# Reshaping a minibinder against a Bacillota DUF3786 protein

The starting design was a helical minibinder of 71 residues, which met a DUF3786 domain-containing protein from Bacillota mainly through its first two helices and the loop between them.

Target sequence: MCSKNQNAFLKAVKEFSARDPQEMAELSGAAFKENIFCIQYCGLPLTISHPGGEFSFQQAGKNFKIPEPTQEEKVVILQYLTSASGLPVRGQWLSFLDLRGGQLHWHPFQKEALEPLAQGYFNRREKFLELGKQHGGNIYEKGDAGIIIPALPRLPLAFVLWEGGDEFPPRSMILFDTVSESYLTTAGLYVLAIQVLIRIWFPGDTRFASRP

Starting design: MSEKLKLLKETAREVVYYNLIRKSMDYIIDHVEKGYLEELLKVFEELKDEAEGDNKKIAEKYIKKIKKKLQ

Predicted starting complex, target first:
């Protein structure tokens, strides 16, 4: 067991447990009833108990298995709920570099997210879109293939591929609604983007997450 | 205090939440100016004093790394 993830989760739960759940639901766009948050995460119905912080996906009976949330997914979702601003989605997009402090994380973001996405789905844009749609995605008309994922109720993420050519390698981009910085720090957005990427397009791949 | 410094301090405090951010912090420590390293050291000393268990060990790791870079 990786104790680093255990301590982070316990700290996030403590902060979450101390907040008024009715206020968190109102500000985050989650539903709250009988000590249970109901929230859509990547198009999947997820419940989270309050104050305990117990996560459960509601299985959809689909042809694919819904993996349990990772420790980092749990932490970032708890921070989303705890820090929610209540501000509405704007429908306008920022690149990662446009975020406050995006430059600080840019090199690792390229290596851990953008390059693997572009390379892993090179010549596979139909599969890329299919998997995104399974997670509630809607086509985004940008690049060679683009899709908007409803990651959290007020935190959509856009994923875009360019397949490149003879002189240019494949590229990708992840875009954030302009409201995103009112819900999570740039570090949180970095983590959310990578966790969503792994869940949808690289399920079972341990390269991106710290795990035992 | 500058905006860059605020963001660096914020990032440093995030390392106790996310393993993925530790890769960013490693890169930052390797490339940021010495004056910022001294400020980051103060943050990790505070985290060490506040933390228990593995979070304390994480803070101690970064203190050691930063002190080595400052030599």
């Amino acid at each position: 067991m990786c104790s680093k993830n255990q301590n982070a989760f316990l700290k996030a739960v403590k902060e979450f447990s101390a907040r008024d759940p009715q206020e968190m639901a109102e500000l985050s766009g989650a539903a709250f009833k009988e000590n249970i948050f109901c929230i859509q995460y990547c198009g999947l119905p997820l419940t989270i108990s309050h104050p305990g912080g117990e996560f459960s996906f509601q299985q959809a009976g689909k042809n694919f298995k819904i993996p349990e949330p990772t420790q980092e997914e749990k932490v970032v979702i708890l921070q989303y709920l705890t820090s929610a601003s209540g501000l509405p989605v704007r429908g306008q997009w920022l690149s990662f570099l446009d975020l406050r402090g995006g430059q600080l994380h840019w090199h690792p973001f390229q290596k851990e997210a953008l390059e693997p996405l572009a390379q892993g789905y090179f010549n596979r844009r139909e599969k890329f879109l299919e998997l995104g749609k399974q997670h509630g995605g809607n086509i985004y008309e940008k690049g060679d293939a683009g899709i908007i994922i409803p990651a959290l109720p007020r935190l959509p993420l856009a994923f875009v591929l360019w397949e490149g050519g003879d002189e240019f390698p494949p590229r990708s981009m992840i875009l954030f609604d302009t409201v995103s910085e009112s819900y999570l720090t740039t570090a949180g957005l970095y983590v959310l983007a990578i966790q969503v990427l792994i869940r949808i397009w690289f399920p079972g791949d341990t390269r991106f997450a710290s795990r035992p | 205090m500058s905006e860059k410094l605020k963001l660096l301090k914020e990032t440093a405090r995030e390392v106790v939440y996310y393993n993925l951010i530790r890769k960013s912090m490693d890169y930052i420590i390797d490339h940021v100016e010495k004056g910022y390293l001294e400020e980051l050291l103060k943050v990790f000393e505070e985290l060490k004093d506040e933390a228990e268990g593995d979070n304390k060990k994480i803070a101690e790791k970064y203190i050691k790394k930063i002190k080595k870079k400052l030599q």

The binder's first helix ran from Glu3, paired with target Arg100, to Tyr17 and Tyr18, against target Val75 and Gln79. Leu20 and Ile21 in the loop covered target Tyr190 and Val191, and the second helix lay along target Leu104, His105, His107 and Glu112. All structures and binding effects here are computational predictions, not experimental measurements.

## Round 1: S24A

Binder Ser24, in the second helix, rested on target His105 and hydrogen-bonded to it. The alanine variant was inferior by the score and was dropped. Ala24 and binder Tyr27 touched target Pro108, but that probably could not make up for the missing hydroxyl.

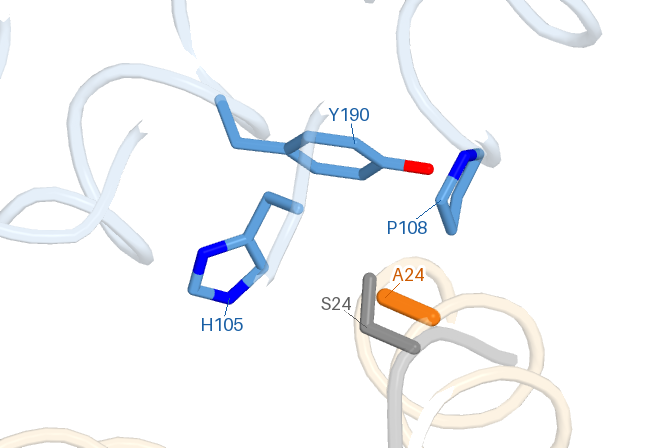
S24A near target His105, Pro108 and Tyr190, with the old side chain gray, the new one orange and target residues blue. Here and below, any dashes link polar atoms that lie close in one sampled model; only those that persist from model to model count as bonds in the text.

## Round 2: L8E/N55F

Leu8, in the binder's first helix, packed against target Leu104, while Asn55, in its fourth, grazed target Asn7. The pair was computed to be strongly unfavorable, and no reliable pose emerged. A charge facing a leucine is a plausible cause, though the phenylalanine may also have contributed.

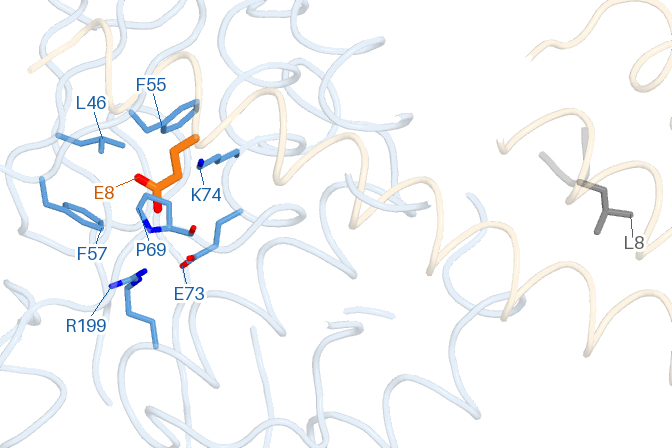
L8E overlaid on the earlier pose, with target residues including Pro69, Glu73, Lys74 and Arg199.

## Round 3: Y17E

Binder Tyr17, late in the first helix, leaned on target Lys11, Val75 and Gln79 and hydrogen-bonded to target Glu15. With glutamate there, the design was expected to be a much stronger binder, and it became the best design so far. Glu17 formed just a salt bridge with target Lys11. Since fewer contacts did better, the ring may have been an awkward fit, with a flexible polar side chain easier to accommodate.

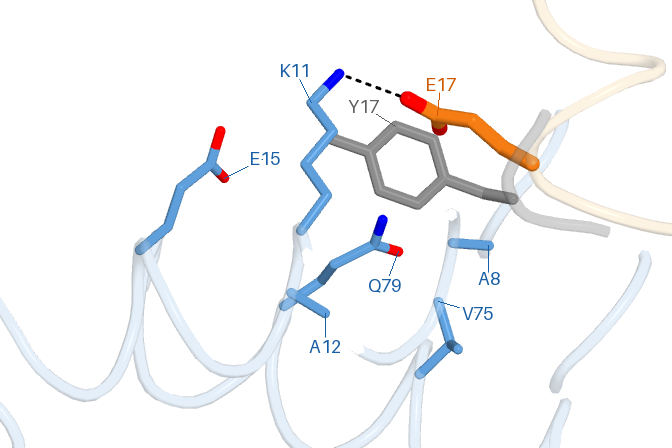
Y17E among target Ala8, Lys11, Ala12, Glu15, Val75 and Gln79.

## Round 4: V16Y/N55S

Binder Val16 made a backbone hydrogen bond to target Asn5, and binder Asn55 lay against target Asn7. The result was inferior by the score to the Y17E design, which stayed. Tyr16 only brushed target Ala8 and Ser55 hardly reached target Asn7, so either loosened contact could have been responsible.

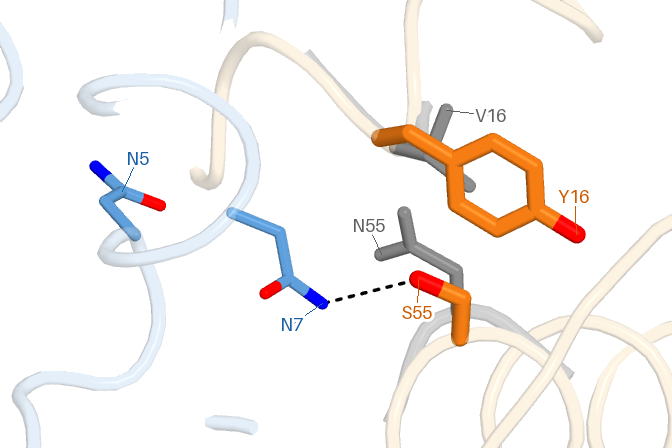
V16Y/N55S with target Asn5 and Asn7.

## Round 5: L7Y/L8V

These two first-helix leucines covered target Arg100 and Gly101 (Leu7) and target Leu104 (Leu8). A far weaker binder was expected, and the variant could not be placed with confidence. Tyrosine may have been too bulky, or valine too short and too poor a helix former.

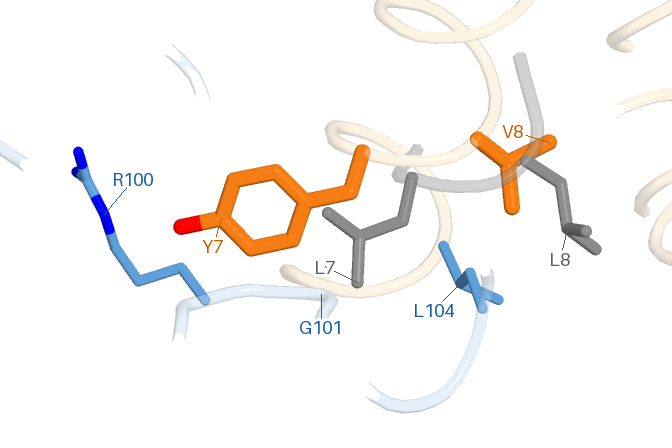
L7Y/L8V with target Arg100, Gly101 and Leu104.

## Round 6: E10S/N19E

In the best design so far, binder Glu10 formed a salt bridge with target Arg100, and the backbone of Asn19, in the binder's loop, hydrogen-bonded to target Glu72. The changes were computed to be unfavorable. Ser10 had no stable contact, while Glu19 kept the backbone bond. The lost salt bridge or the new acid near target Glu72 may have outweighed added packing on target His105 and Pro108.

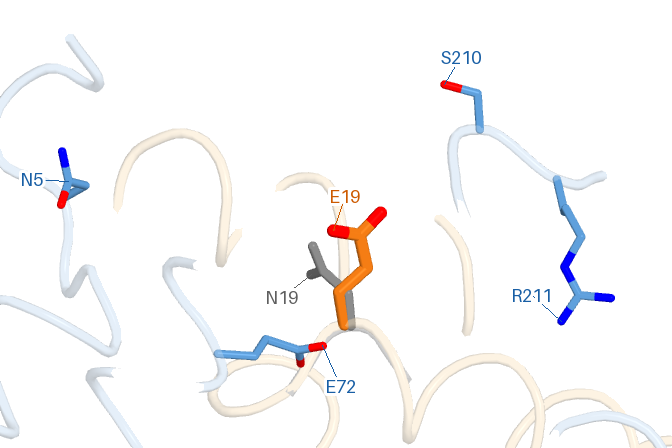
N19E near target Asn5, Glu72, Ser210 and Arg211.

## Round 7: E3I/E17R

Both binder glutamates made salt bridges, Glu3 with target Arg100 and Glu17 with target Lys11. The score was essentially unchanged, and the variant was not kept. Ile3 lost touch with the target, and Arg17 packed on target Lys11. In a shifted pose, binder Thr11 and Glu14 gained hydrogen bonds to target His105 and Thr185, while binder Tyr18 lost its hold on target Ala187 and Val191 and its bond to target Gln79. Gains and losses may have cancelled, but neither salt bridge looked indispensable.

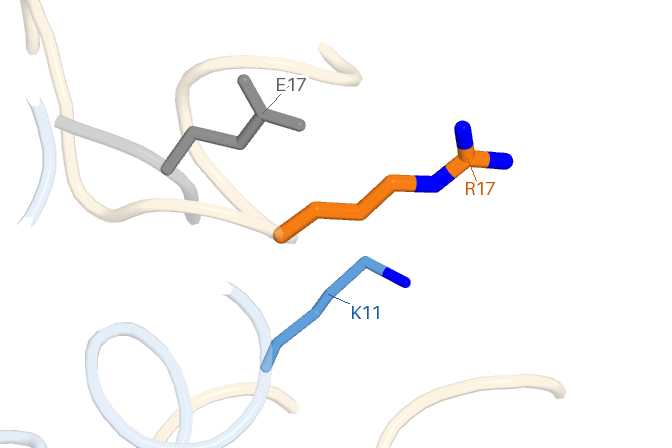
E17R and target Lys11, with the old binder overlaid on the new pose.

## Round 8: E14P/Y18Q

Binder Glu14 touched target Ala187. Binder Tyr18 nestled among target Val75, Val76, Ala187, Val191 and Gln79, hydrogen-bonding to the last. The variant was far inferior by the score and had no dependable pose. Proline could have disrupted the first helix, and glutamine offered little to a largely hydrophobic patch; either might have sufficed.

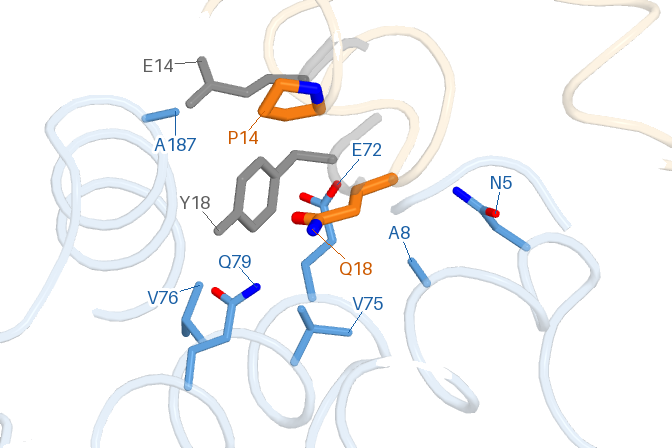
E14P/Y18Q overlaid on the earlier pose, with target residues including Val75, Val76, Gln79 and Ala187.

## Round 9: E3D/E10D

These changes shortened the two binder glutamates that paired with target Arg100. Although the charges were preserved, a much weaker binder was expected. Asp3 kept its salt bridge, but Asp10 made no lasting contact. Reach at position 10 may have mattered, as may aspartate's lower helix propensity.

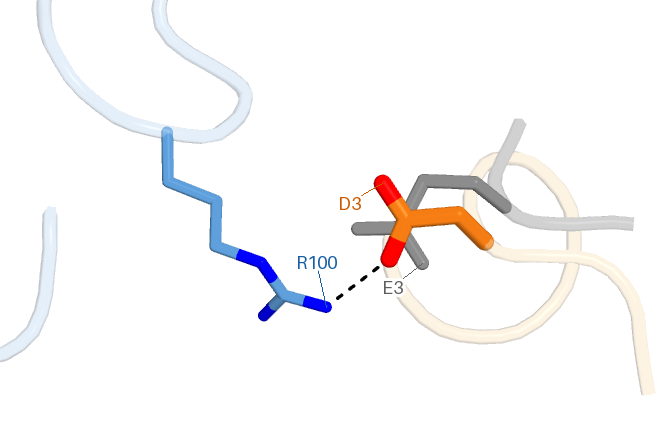
E3D beside target Arg100.

## Round 10: E3W/Y27T

Binder Glu3 paired with target Arg100, and Tyr27, in the binder's second helix, packed on target His107. The combination was computed to be highly unfavorable. Trp3 found no steady partner, and Thr27 touched target Pro108 instead. The pose moved, drawing binder Tyr18 from target Gln79 and Ala187 toward target Lys11 and Glu15. Lost ring packing on the histidine is one possible cause, though the tryptophan cannot be excluded.

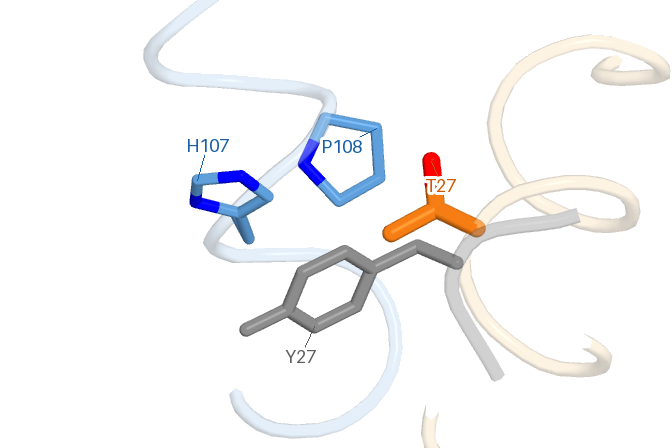
Y27T with target His107 and Pro108.

## Round 11: Y27Q

Here the only change was to binder Tyr27, the partner of target His107. Glutamine proved inferior by the score, leaving Y17E as the best design so far. Gln27 still reached the histidine, and binder Glu14 and Lys23 gained contacts with target Thr185 and Pro108. A broad aromatic face probably suited His107 better than a flexible amide.

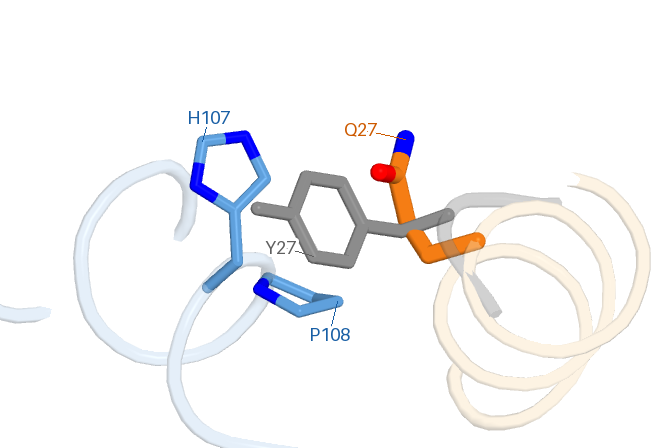
Y27Q with target His107 and Pro108.

## Round 12: E17Q/N19G

Binder Glu17 held its salt bridge with target Lys11, and binder Asn19 its backbone bond to target Glu72. This variant was expected to be a stronger binder, and both changes were carried forward. Gln17 packed on target Lys11, while Gly19 just grazed target Ala8. The pose shifted with the same gains at binder Thr11 and Glu14, and losses at Tyr18, as in round 7. Those alone therefore do not explain the result; glycine may have eased the turn between the helices.

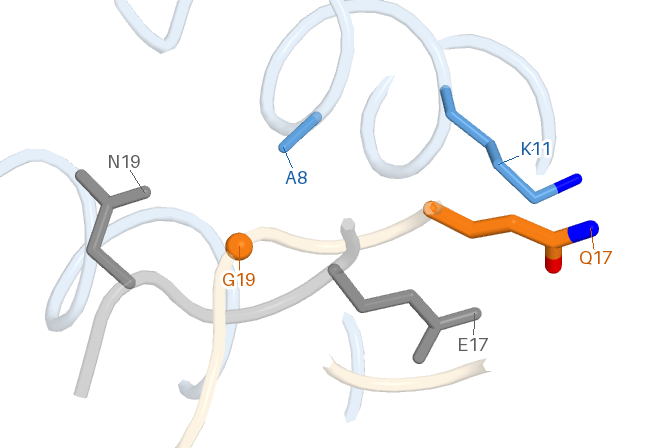
E17Q/N19G near target Ala8 and Lys11, with the old binder overlaid on the new pose.

## Round 13: Q17E/V43Y

Binder Gln17 rested on target Lys11, whereas Val43, in the binder's third helix, had no regular target contact. The pair was computed to be about neutral and was set aside. Glu17 packed on the same lysine and Tyr43 stayed clear, so the interface changed little.

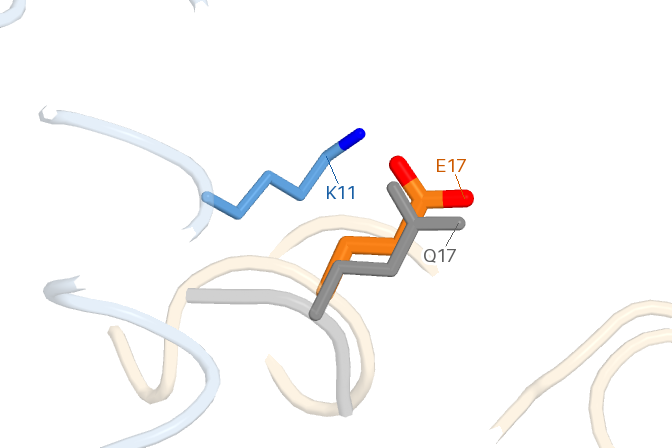
Q17E beside target Lys11.

## Round 14: K23I

Lys23, in the binder's second helix, both packed against target Glu112 and formed a salt bridge with it. Isoleucine was expected to bind about equally well, and lysine was retained. Ile23 preserved the packing, suggesting that the charge pair added little.

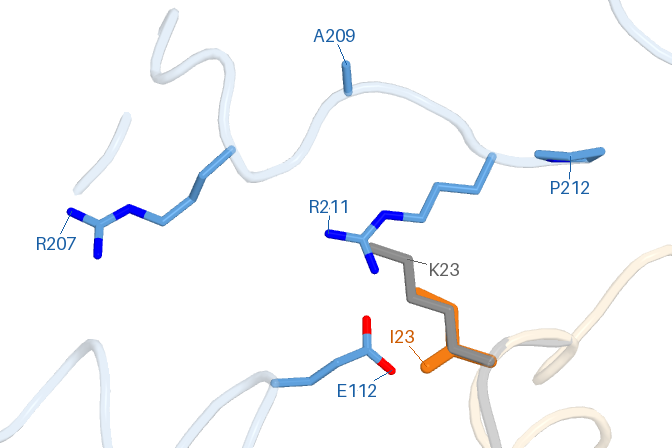
K23I with target Glu112, Arg207, Ala209, Arg211 and Pro212.

## Round 15: Q17E

Binder Gln17, packed on target Lys11, was now changed alone. By the score the two designs were comparable, so glutamine stayed. Glu17 regained the salt bridge, while binder Lys23 came near the like charge of target Arg211. With glutamate and glutamine roughly interchangeable, the gain in round 12 most likely came from Gly19.

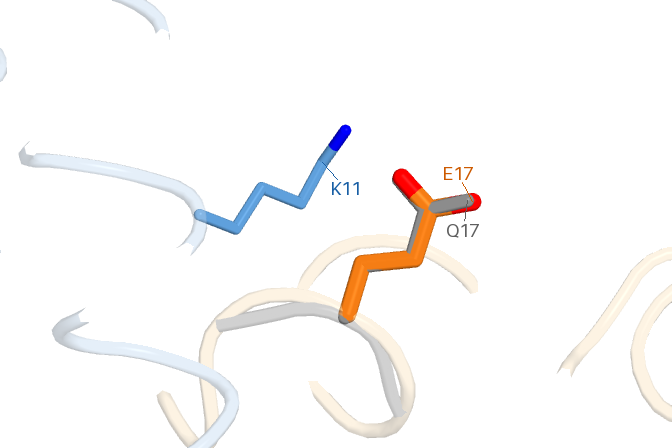
Q17E next to target Lys11.

## Round 16: Q17E/R22P

Binder Gln17 lay on target Lys11, and Arg22, at the start of the binder's second helix, touched target Pro212. The pair was computed to be favorable and was kept. Glu17 packed and paired with target Lys11, Pro22 made no persistent contact, and binder Leu20 moved from target Val75 and Val76 to Ala187. Because Q17E alone had been neutral, proline was the likely source of the gain, perhaps by fixing the start of the helix, where it is often well tolerated.

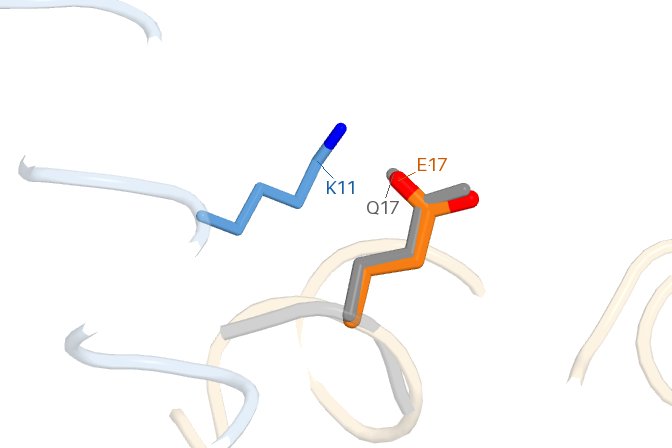
Q17E and target Lys11.

## What this target wants from a binder

The best design overall came from round 16 and carried Y17E/N19G/R22P. It was far superior to the start by the score, with a confidently predicted interface.

Final design: MSEKLKLLKETAREVVEYGLIPKSMDYIIDHVEKGYLEELLKVFEELKDEAEGDNKKIAEKYIKKIKKKLQ

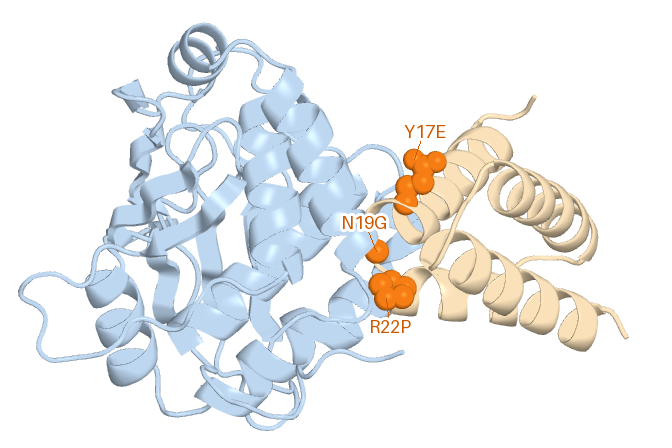
The whole final complex, with the target pale blue, the binder pale orange and side chains differing from the start as orange spheres.

In the final model, binder Leu7, Leu8 and Ile28 covered target Arg100, Gly101 and Leu104, while binder Leu20 and Ile21 covered target Ala187, Tyr190 and Val191. Binder Thr11 and Ser24 hydrogen-bonded to target His105, and binder Glu14 and Tyr18 to target Thr185 and Glu15, respectively.

The predictions favored a hydroxyl at binder position 24, an aromatic ring at 27 against target His107, and a flexible polar residue rather than tyrosine at 17, beside target Lys11. They also favored glycine at 19 and proline at 22, apparently for backbone shape. The salt bridges from binder positions 3, 17 and 23 seemed less important.

On evidence from paired changes only, the predictions favored keeping the binder's leucines at 7 and 8, Tyr18, and a full-length glutamate at 10 for target Arg100. With the same caveat, they argued against shortening the acids that face that arginine, putting a charge against target Leu104, or placing proline within the first helix.